A histidine on one helix of a BrnT family toxin from the Terrabacteria group sat in the middle of the site explored here, with arginines and acidic residues nearby. The binder was a nanobody of 118 residues. All the complexes were computer models, so every structure and binding outcome below is a prediction, not a measurement.

The target sequence: MEFDWDDANTEHIARHAVHPEEAEEAVTDPDRVGAPAYHAQNGERRQAITGQTEDGRLLTVILTRRDDLLRVITARDASESERRAYRR

The starting nanobody: QVQLQESGGGLVQAGGSLRLSCAASGSTDGINTMGWYRQAPGKEREFVAAISYGGYTVYADSVKGRFTISRDNAKNTVYLQMNSLKPEDTAVYYCAVIYEYDPDYLYWGQGTQVTVSS

Folding the sequences together gives this model.
């Protein structure tokens, strides 16, 4: 599984104090919880994943698939409801 | 509609300290990341610091080690402790928030002036 990183999405998640490494760790967490896929306004199919980083941080990562790569649209700390879903 | 009210700005000599506060009211449900930006006269607004819902922080290189961001989630308030201030820190400081459900959009406060004299 490879990720599609560039300056745009790396800088975007930096504003949430998230590094690309942390987003990847959350997405690959064996205990991750996914929400049903949905479509953005532009028709792009998106997936939300809540998972834990190696240091124990809970992130929600919004992804889309582009060819054989996963593109992180955004990543942020999980909300209270997302944390509850993860710990369930 | 969220309302963001900054306070704590003012005039201070180089080497001094100020503490900014920003209280969010109104539509506060779902506020995730809170932060500070600044704009000096004739320049573009630039990132200063942000703090995530879980308390993780990020700083612009120009303020690392001098500024500390913190938040009180119960009060929906974000703080910026600014130490070792320099004349180049002079700017209008803006509070900003990002909602969990609209992560691509920043909501701004009115701004508070910080002036550092040499």
């Amino acid at each position: 599984m490879e990720f599609d990183w560039d300056d745009a999405n790396t800088e975007h998640i930096a504003r949430h104090a998230v590094h690309p490494e942390e987003a990847e760790e959350a997405v690959t967490d064996p205990d991750r919880v996914g929400a049903p896929a949905y479509h953005a306004q532009n028709g792009e199919r998106r997936q939300a994943i809540t998972g834990q980083t190696e240091d124990g941080r809970l992130l929600t990562v919004i992804l889309t698939r582009r060819d054989d790569l996963l593109r992180v649209i955004t990543a942020r700390d999980a909300s209270e409801s997302e944390r509850r879903a993860y710990r369930r | 509609q969220v309302q963001l009210q900054e306070s704590g700005g003012g005039l201070v000599q180089a080497g001094g300290s100020l503490r900014l506060s920003c209280a969010a009211s109104g539509s506060t449900d779902g506020i995730n990341t809170m932060g500070w930006y600044r704009q000096a006269p004739g320049k573009e607004r630039e990132f200063v610091a942000a703090i995530s819902y879980g308390g993780y922080t990020v700083y612009a290189d120009s303020v690392k080690g001098r500024f500390t961001i913190s938040r009180d989630n119960a009060k929906n308030t974000v703080y910026l402790q600014m130490n070792s201030l320099k004349p180049e820190d002079t700017a209008v400081y803006y509070c900003a928030v990002i909602y969990e459900y609209d992560p691509d959009y920043l909501y701004w406060g009115q701004g508070t002036q910080v002036t550092v004299s040499s």

Residues are numbered sequentially along each chain, without an antibody numbering scheme. At the start, that histidine, H16, lay against the binder's T33 in CDR1 and I98 in CDR3. CDR2 reached the target's A17, R57, D77 and E80, while CDR3 also met T74, R76 and S79. Each candidate was compared with the parent sequence, meaning the best design up to that point.

## Candidate 1: S52N

Owing to S52N, the complex was predicted to weaken sharply. The binder's S52, in CDR2, had rested against the target's D77 and hydrogen-bonded to it. With asparagine, the model found no reliable placement for the binder. Asparagine can also donate hydrogen bonds, but its larger amide may not have fitted the space.

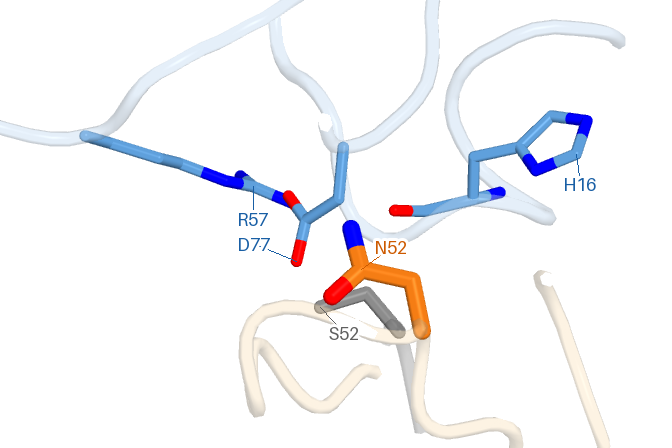
S52N laid onto the parent's pose near the target's H16, R57 and D77, with the old side chain gray, the new one orange and target residues blue. In every panel, a dashed line is a polar contact in that particular model; the description keeps to bonds found in a majority of the models.

## Candidate 2: N32P

Given N32P, the binder was expected to bind about as well as before. Proline kept this CDR1 position against the target's R76 but lost asparagine's hydrogen bond to the D77 backbone. The binder's E100 also lost its bonds to R76 and S79, while its D29 and Y53 gained bonds to S81 and D77. These changes may have offset each other, and the parent stayed.

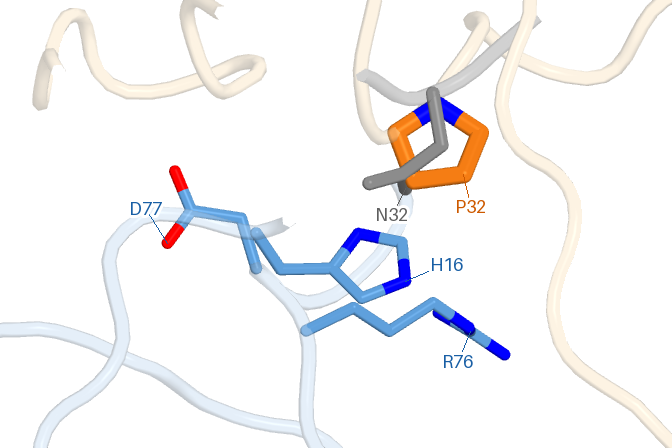
N32P with the target's H16, R76 and D77.

## Candidate 3: G55A

The G55A variant was likely to bind about as well as the parent sequence. Glycine and alanine at this CDR2 position both only grazed the target's D77, so the added methyl group apparently had little to gain or disturb. It was not kept.

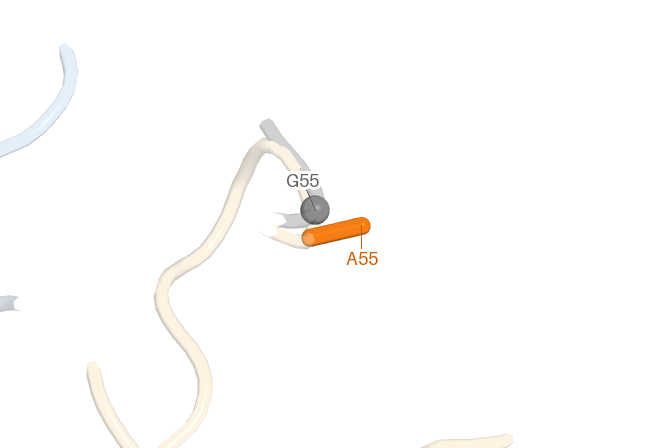
G55A, with no target residue close enough to be drawn.

## Candidate 4: Y56D

For Y56D, predicted binding was much lower. The binder's Y56, in CDR2, had lain against the target's R57, and an aromatic ring is a good partner for arginine's flat, charged end. Aspartate offered an opposite charge but little surface, and the binder could no longer be placed with confidence.

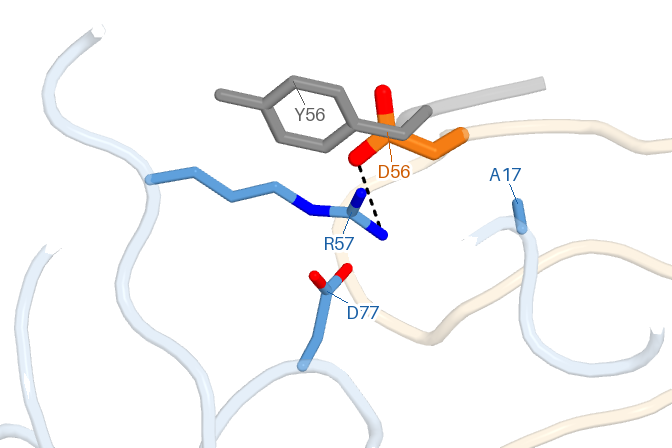
Y56D with the target's A17, R57 and D77.

## Candidate 5: T33W

With T33W, modelled binding deteriorated badly. The binder's T33 had both touched and hydrogen-bonded to the target's H16. Tryptophan gave no dependable pose, probably because its double ring was too large for a spot so close to the histidine.

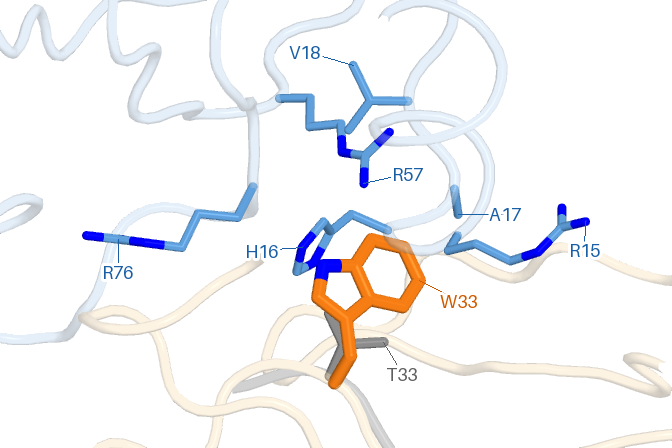
T33W laid onto the parent's pose among target residues including R15, H16, A17 and R76.

## Candidate 6: Y56W

Y56W diminished predicted affinity, though less severely than aspartate had. Tryptophan preserved aromatic character where the binder's tyrosine had met the target's R57, yet the pose was uncertain. The shape of the ring seemed to matter too.

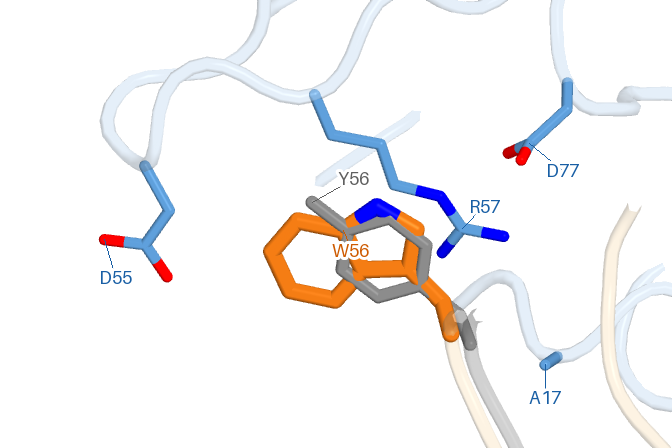
Y56W with the target's A17, D55, R57 and D77.

## Candidate 7: Y105N

Owing to Y105N, the modelled complex strengthened greatly. Neither tyrosine nor asparagine at this CDR3 position made lasting contact with the target, but the binder shifted its pose. Its framework residue F47 gained contact with the target's A14, and A50 in CDR2 settled against A17. The binder's N32 left R76 and traded its bond to the D77 backbone for one to the side chain, while T33 lost its hydrogen bond to H16.

The effect was presumably indirect, perhaps through the shape of CDR3, although the contacts did not reveal the cause. Y105N became the parent sequence.

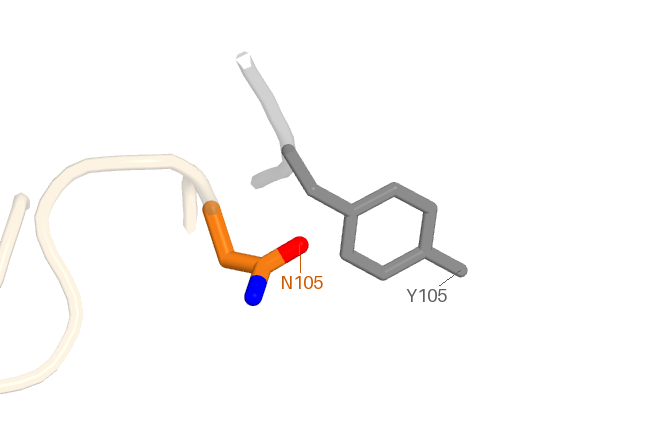
Y105N, with no target residue near enough to be shown.

## Candidate 8: S52Y

Given S52Y, the binder was expected to bind far worse. In the new pose its S52 only brushed the target's A17, R57 and D77. Tyrosine left the placement unresolved, suggesting that these light contacts marked a narrow gap with no room for a ring.

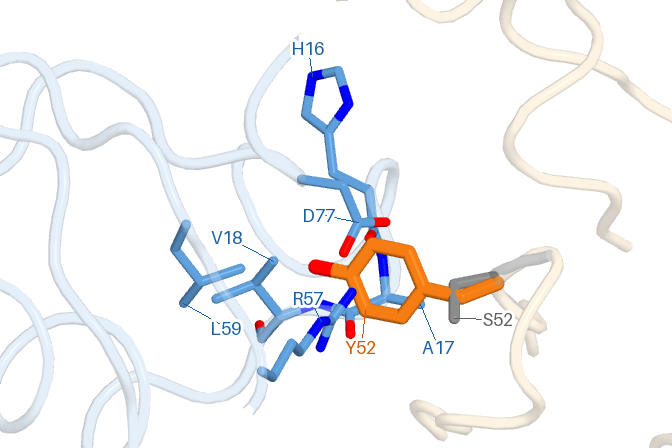
S52Y laid onto the parent's pose among target residues including A17, R57 and D77.

## Candidate 9: L106K

The L106K variant was likely to bind much less avidly than the parent sequence. The binder's L106, in CDR3, had leaned on the target's R15. Lysine held no stable contact, plausibly because it put a positive charge beside arginine.

The pose also moved, undoing several changes that had come with Y105N. The binder's F47 and A50 lost the target's A14 and A17, and N32 and T33 regained their starting contacts.

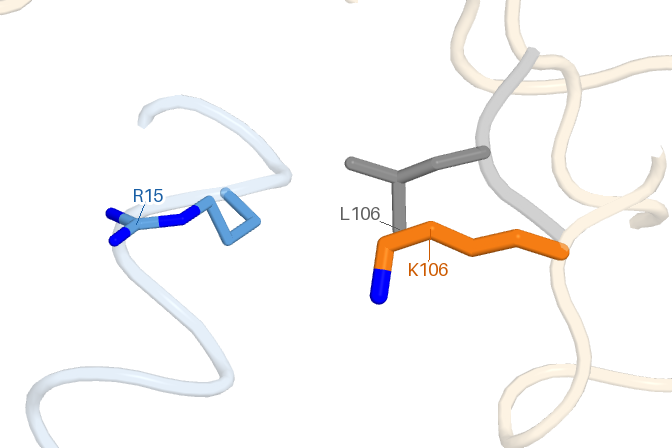
L106K with the target's R15.

## Candidate 10: S52N

For S52N, now on the Y105N parent, predicted binding was again far lower, with no trustworthy pose. This time the binder's serine had no hydrogen bond to the target's D77 to lose, which made crowding near A17, R57 and D77 the more plausible explanation.

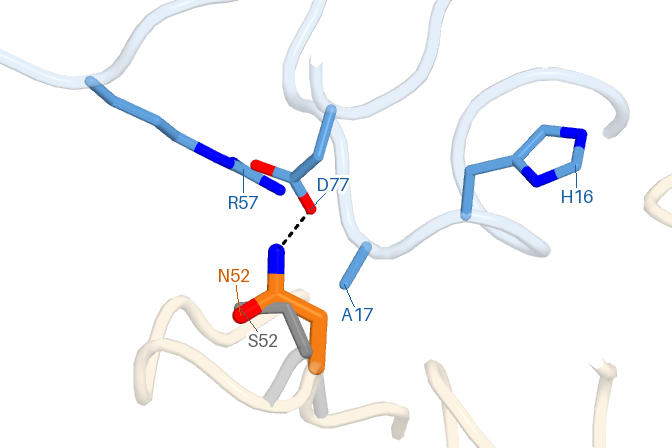
S52N with the target's H16, A17, R57 and D77.

## Candidate 11: Y56L

With Y56L, computed binding fell steeply, and the binder found no settled position. Leucine is hydrophobic, but its branched side chain lacks the flat aromatic face that tyrosine could offer the target's R57. Nonpolar bulk alone was apparently not enough.

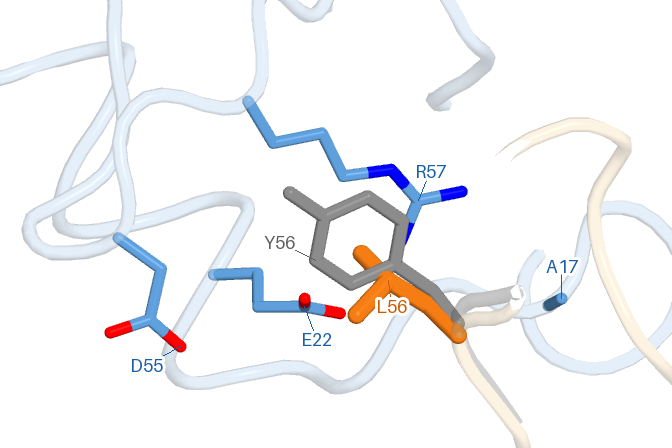
Y56L laid onto the parent's pose near the target's A17, E22, D55 and R57.

## Candidate 12: N32D

N32D retained about the same predicted affinity. The binder's N32 had hydrogen-bonded to the target's D77, and aspartate replaced that bond with two negative charges close together. The contacts did not explain why this cost so little. The parent sequence was unchanged.

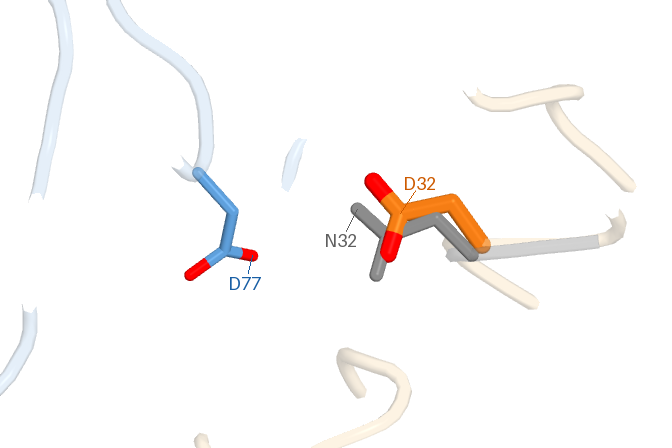
N32D with the target's D77.

## Candidate 13: Y56A

Owing to Y56A, the complex was predicted to weaken considerably. Where the binder's tyrosine had rested on the target's R57, alanine only skimmed A17 and R57, and the pose shifted. Removing the ring probably took away a support for CDR2.

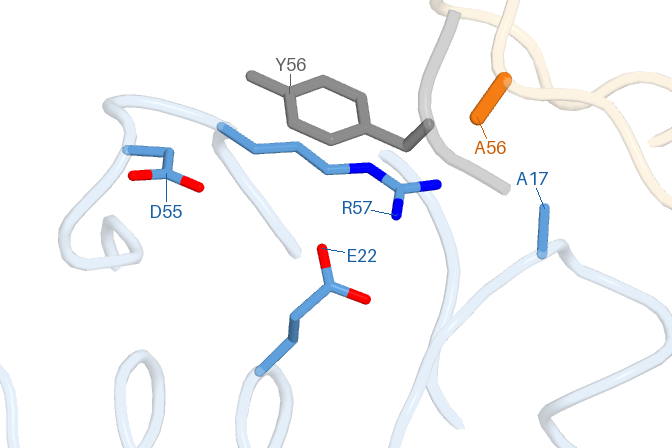
Y56A with the target's A17, E22, D55 and R57.

## Candidate 14: V58W

Given V58W, the binder was expected to bind much worse. Its V58, in CDR2, had nestled against the target's A14, A17, V18 and H19, where a helix runs into a loop. Tryptophan produced no reliable pose, perhaps because its broad, fused rings could not fit that surface.

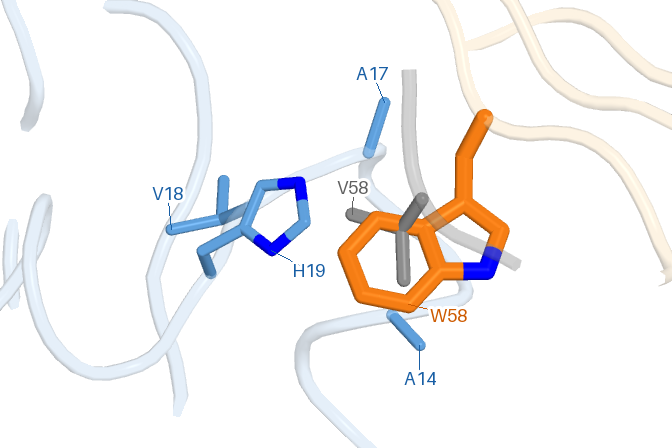
V58W with the target's A14, A17, V18 and H19.

## Candidate 15: S52R

The S52R variant was likely to bind far less avidly than the parent sequence. An arginine on the binder might in principle have paired with the target's D77, but it would also have crowded the gap and approached the positive R57. Like the other enlargements of this serine, it left the pose in doubt.

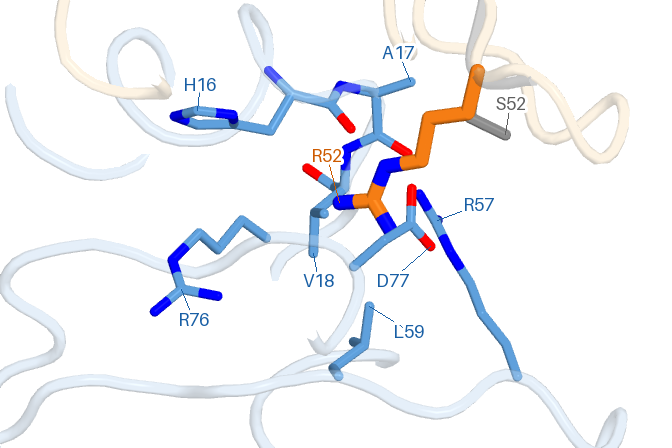
S52R laid onto the parent's pose among target residues including A17, R57, R76 and D77.

## Candidate 16: A50Y

For A50Y, predicted binding was drastically lower. The binder's A50 had sat against the target's A17, and two alanines in contact leave little space between the backbones. Tyrosine probably obstructed that close approach, and no convincing pose emerged.

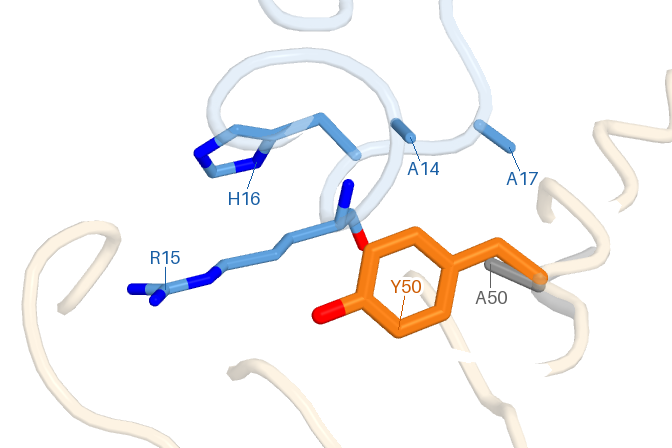
A50Y laid onto the parent's pose near the target's A14, R15, H16 and A17.

## Candidate 17: T33V

With T33V, modelled binding improved. Valine stayed against the target's H16, and the binder's E100 gained contact with S79. Valine has nearly the shape of threonine, with a methyl in place of the hydroxyl. That hydroxyl no longer bonded to H16 in the Y105N parent, so a nonpolar group may have suited the contact better. T33V/Y105N became the parent sequence.

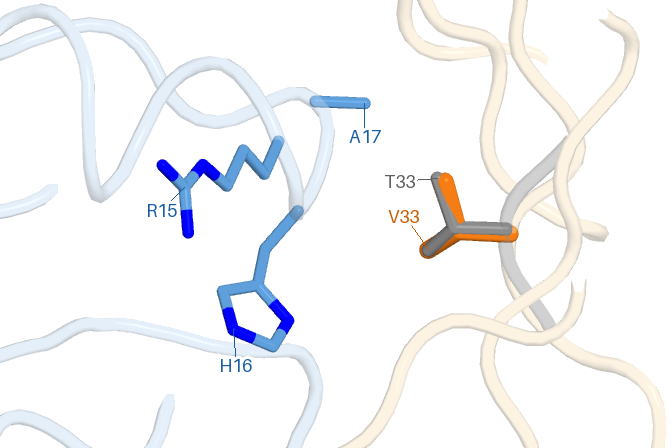
T33V with the target's R15, H16 and A17.

## Candidate 18: Y56E

Y56E cut predicted affinity heavily. Glutamate reaches farther than aspartate, yet it too gave no credible pose when it replaced the binder's ring beside the target's R57. The nearby E22 and D55 of the target may have made an acid unwelcome as well.

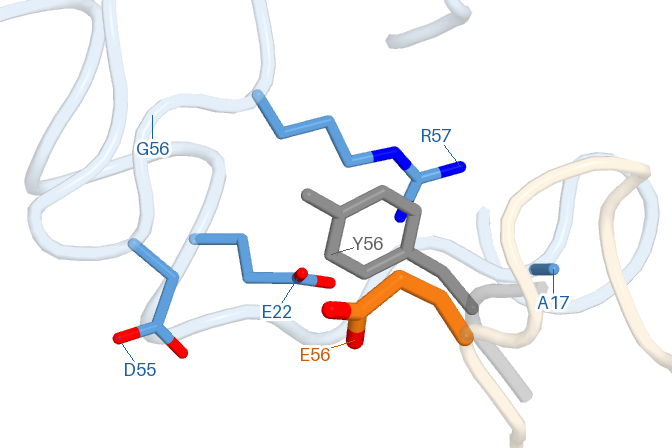
Y56E with the target's A17, E22, D55, G56 and R57.

## Candidate 19: V58Y

Owing to V58Y, the complex was predicted neither to strengthen nor to weaken appreciably. The binder's tyrosine touched the same target residues as valine had: A14, A17, V18 and H19. A single ring apparently fitted where tryptophan had not, but it brought no advantage and was not carried forward.

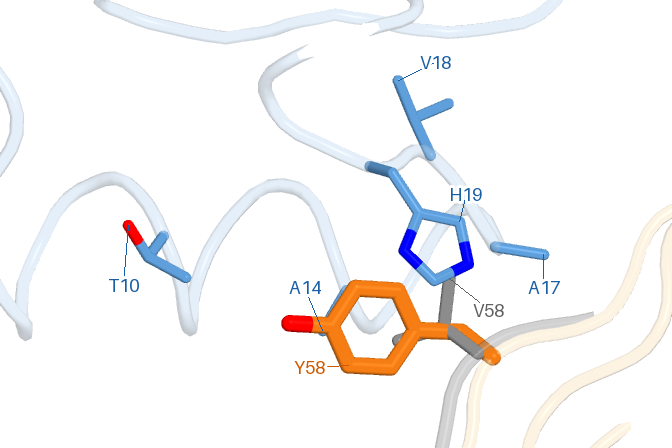
V58Y with the target's T10, A14, A17, V18 and H19.

## What this target wants

The best design overall was T33V/Y105N, predicted to bind far better than the starting nanobody, with a confidently modelled interface.

Its sequence: QVQLQESGGGLVQAGGSLRLSCAASGSTDGINVMGWYRQAPGKEREFVAAISYGGYTVYADSVKGRFTISRDNAKNTVYLQMNSLKPEDTAVYYCAVIYEYDPDNLYWGQGTQVTVSS

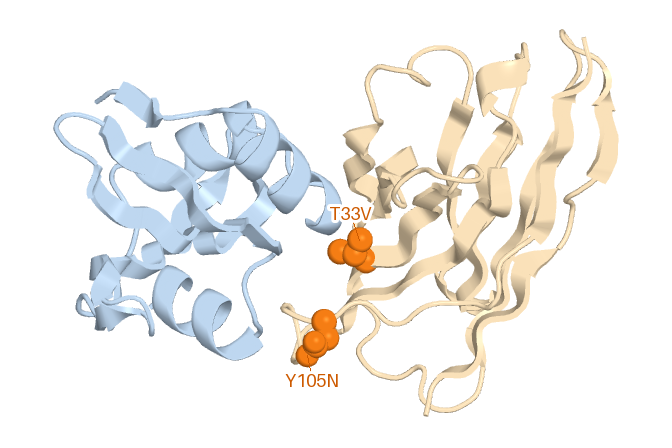
The whole final complex, with the target pale blue, the binder pale orange and the side chains changed by T33V/Y105N as orange spheres.

The predictions favored a close, largely nonpolar fit along the target's A14 to H19. The binder's F47 met A14, A50 met A17, V33 and I98 lay against H16, and I98 also reached R15. Position 58 covered A14, A17, V18 and H19, and accepted valine or tyrosine. Among the residues tried, they preferred valine at 33, alanine at 50 and serine at 52. Opposite the target's R57 they favored tyrosine at 56, where acidic, aliphatic and larger aromatic replacements all fared worse.

Polar contacts completed the modelled interface. The binder's T57 backbone bonded to the target's H19, and N32 to D77, although position 32 tolerated change. In CDR3, P103 rested on R76, while E100 touched S79, bonded to the E80 backbone and formed a salt bridge with R83. Most of these binder positions were never varied, so their preferences remain untested.

The predictions argued against enlarging the binder's positions 50 and 52, placing tryptophan at 33 or 58, or putting lysine in place of L106 near the target's R15. They also favored asparagine over tyrosine at 105, where the largest predicted gain came from a residue with no lasting target contact of its own.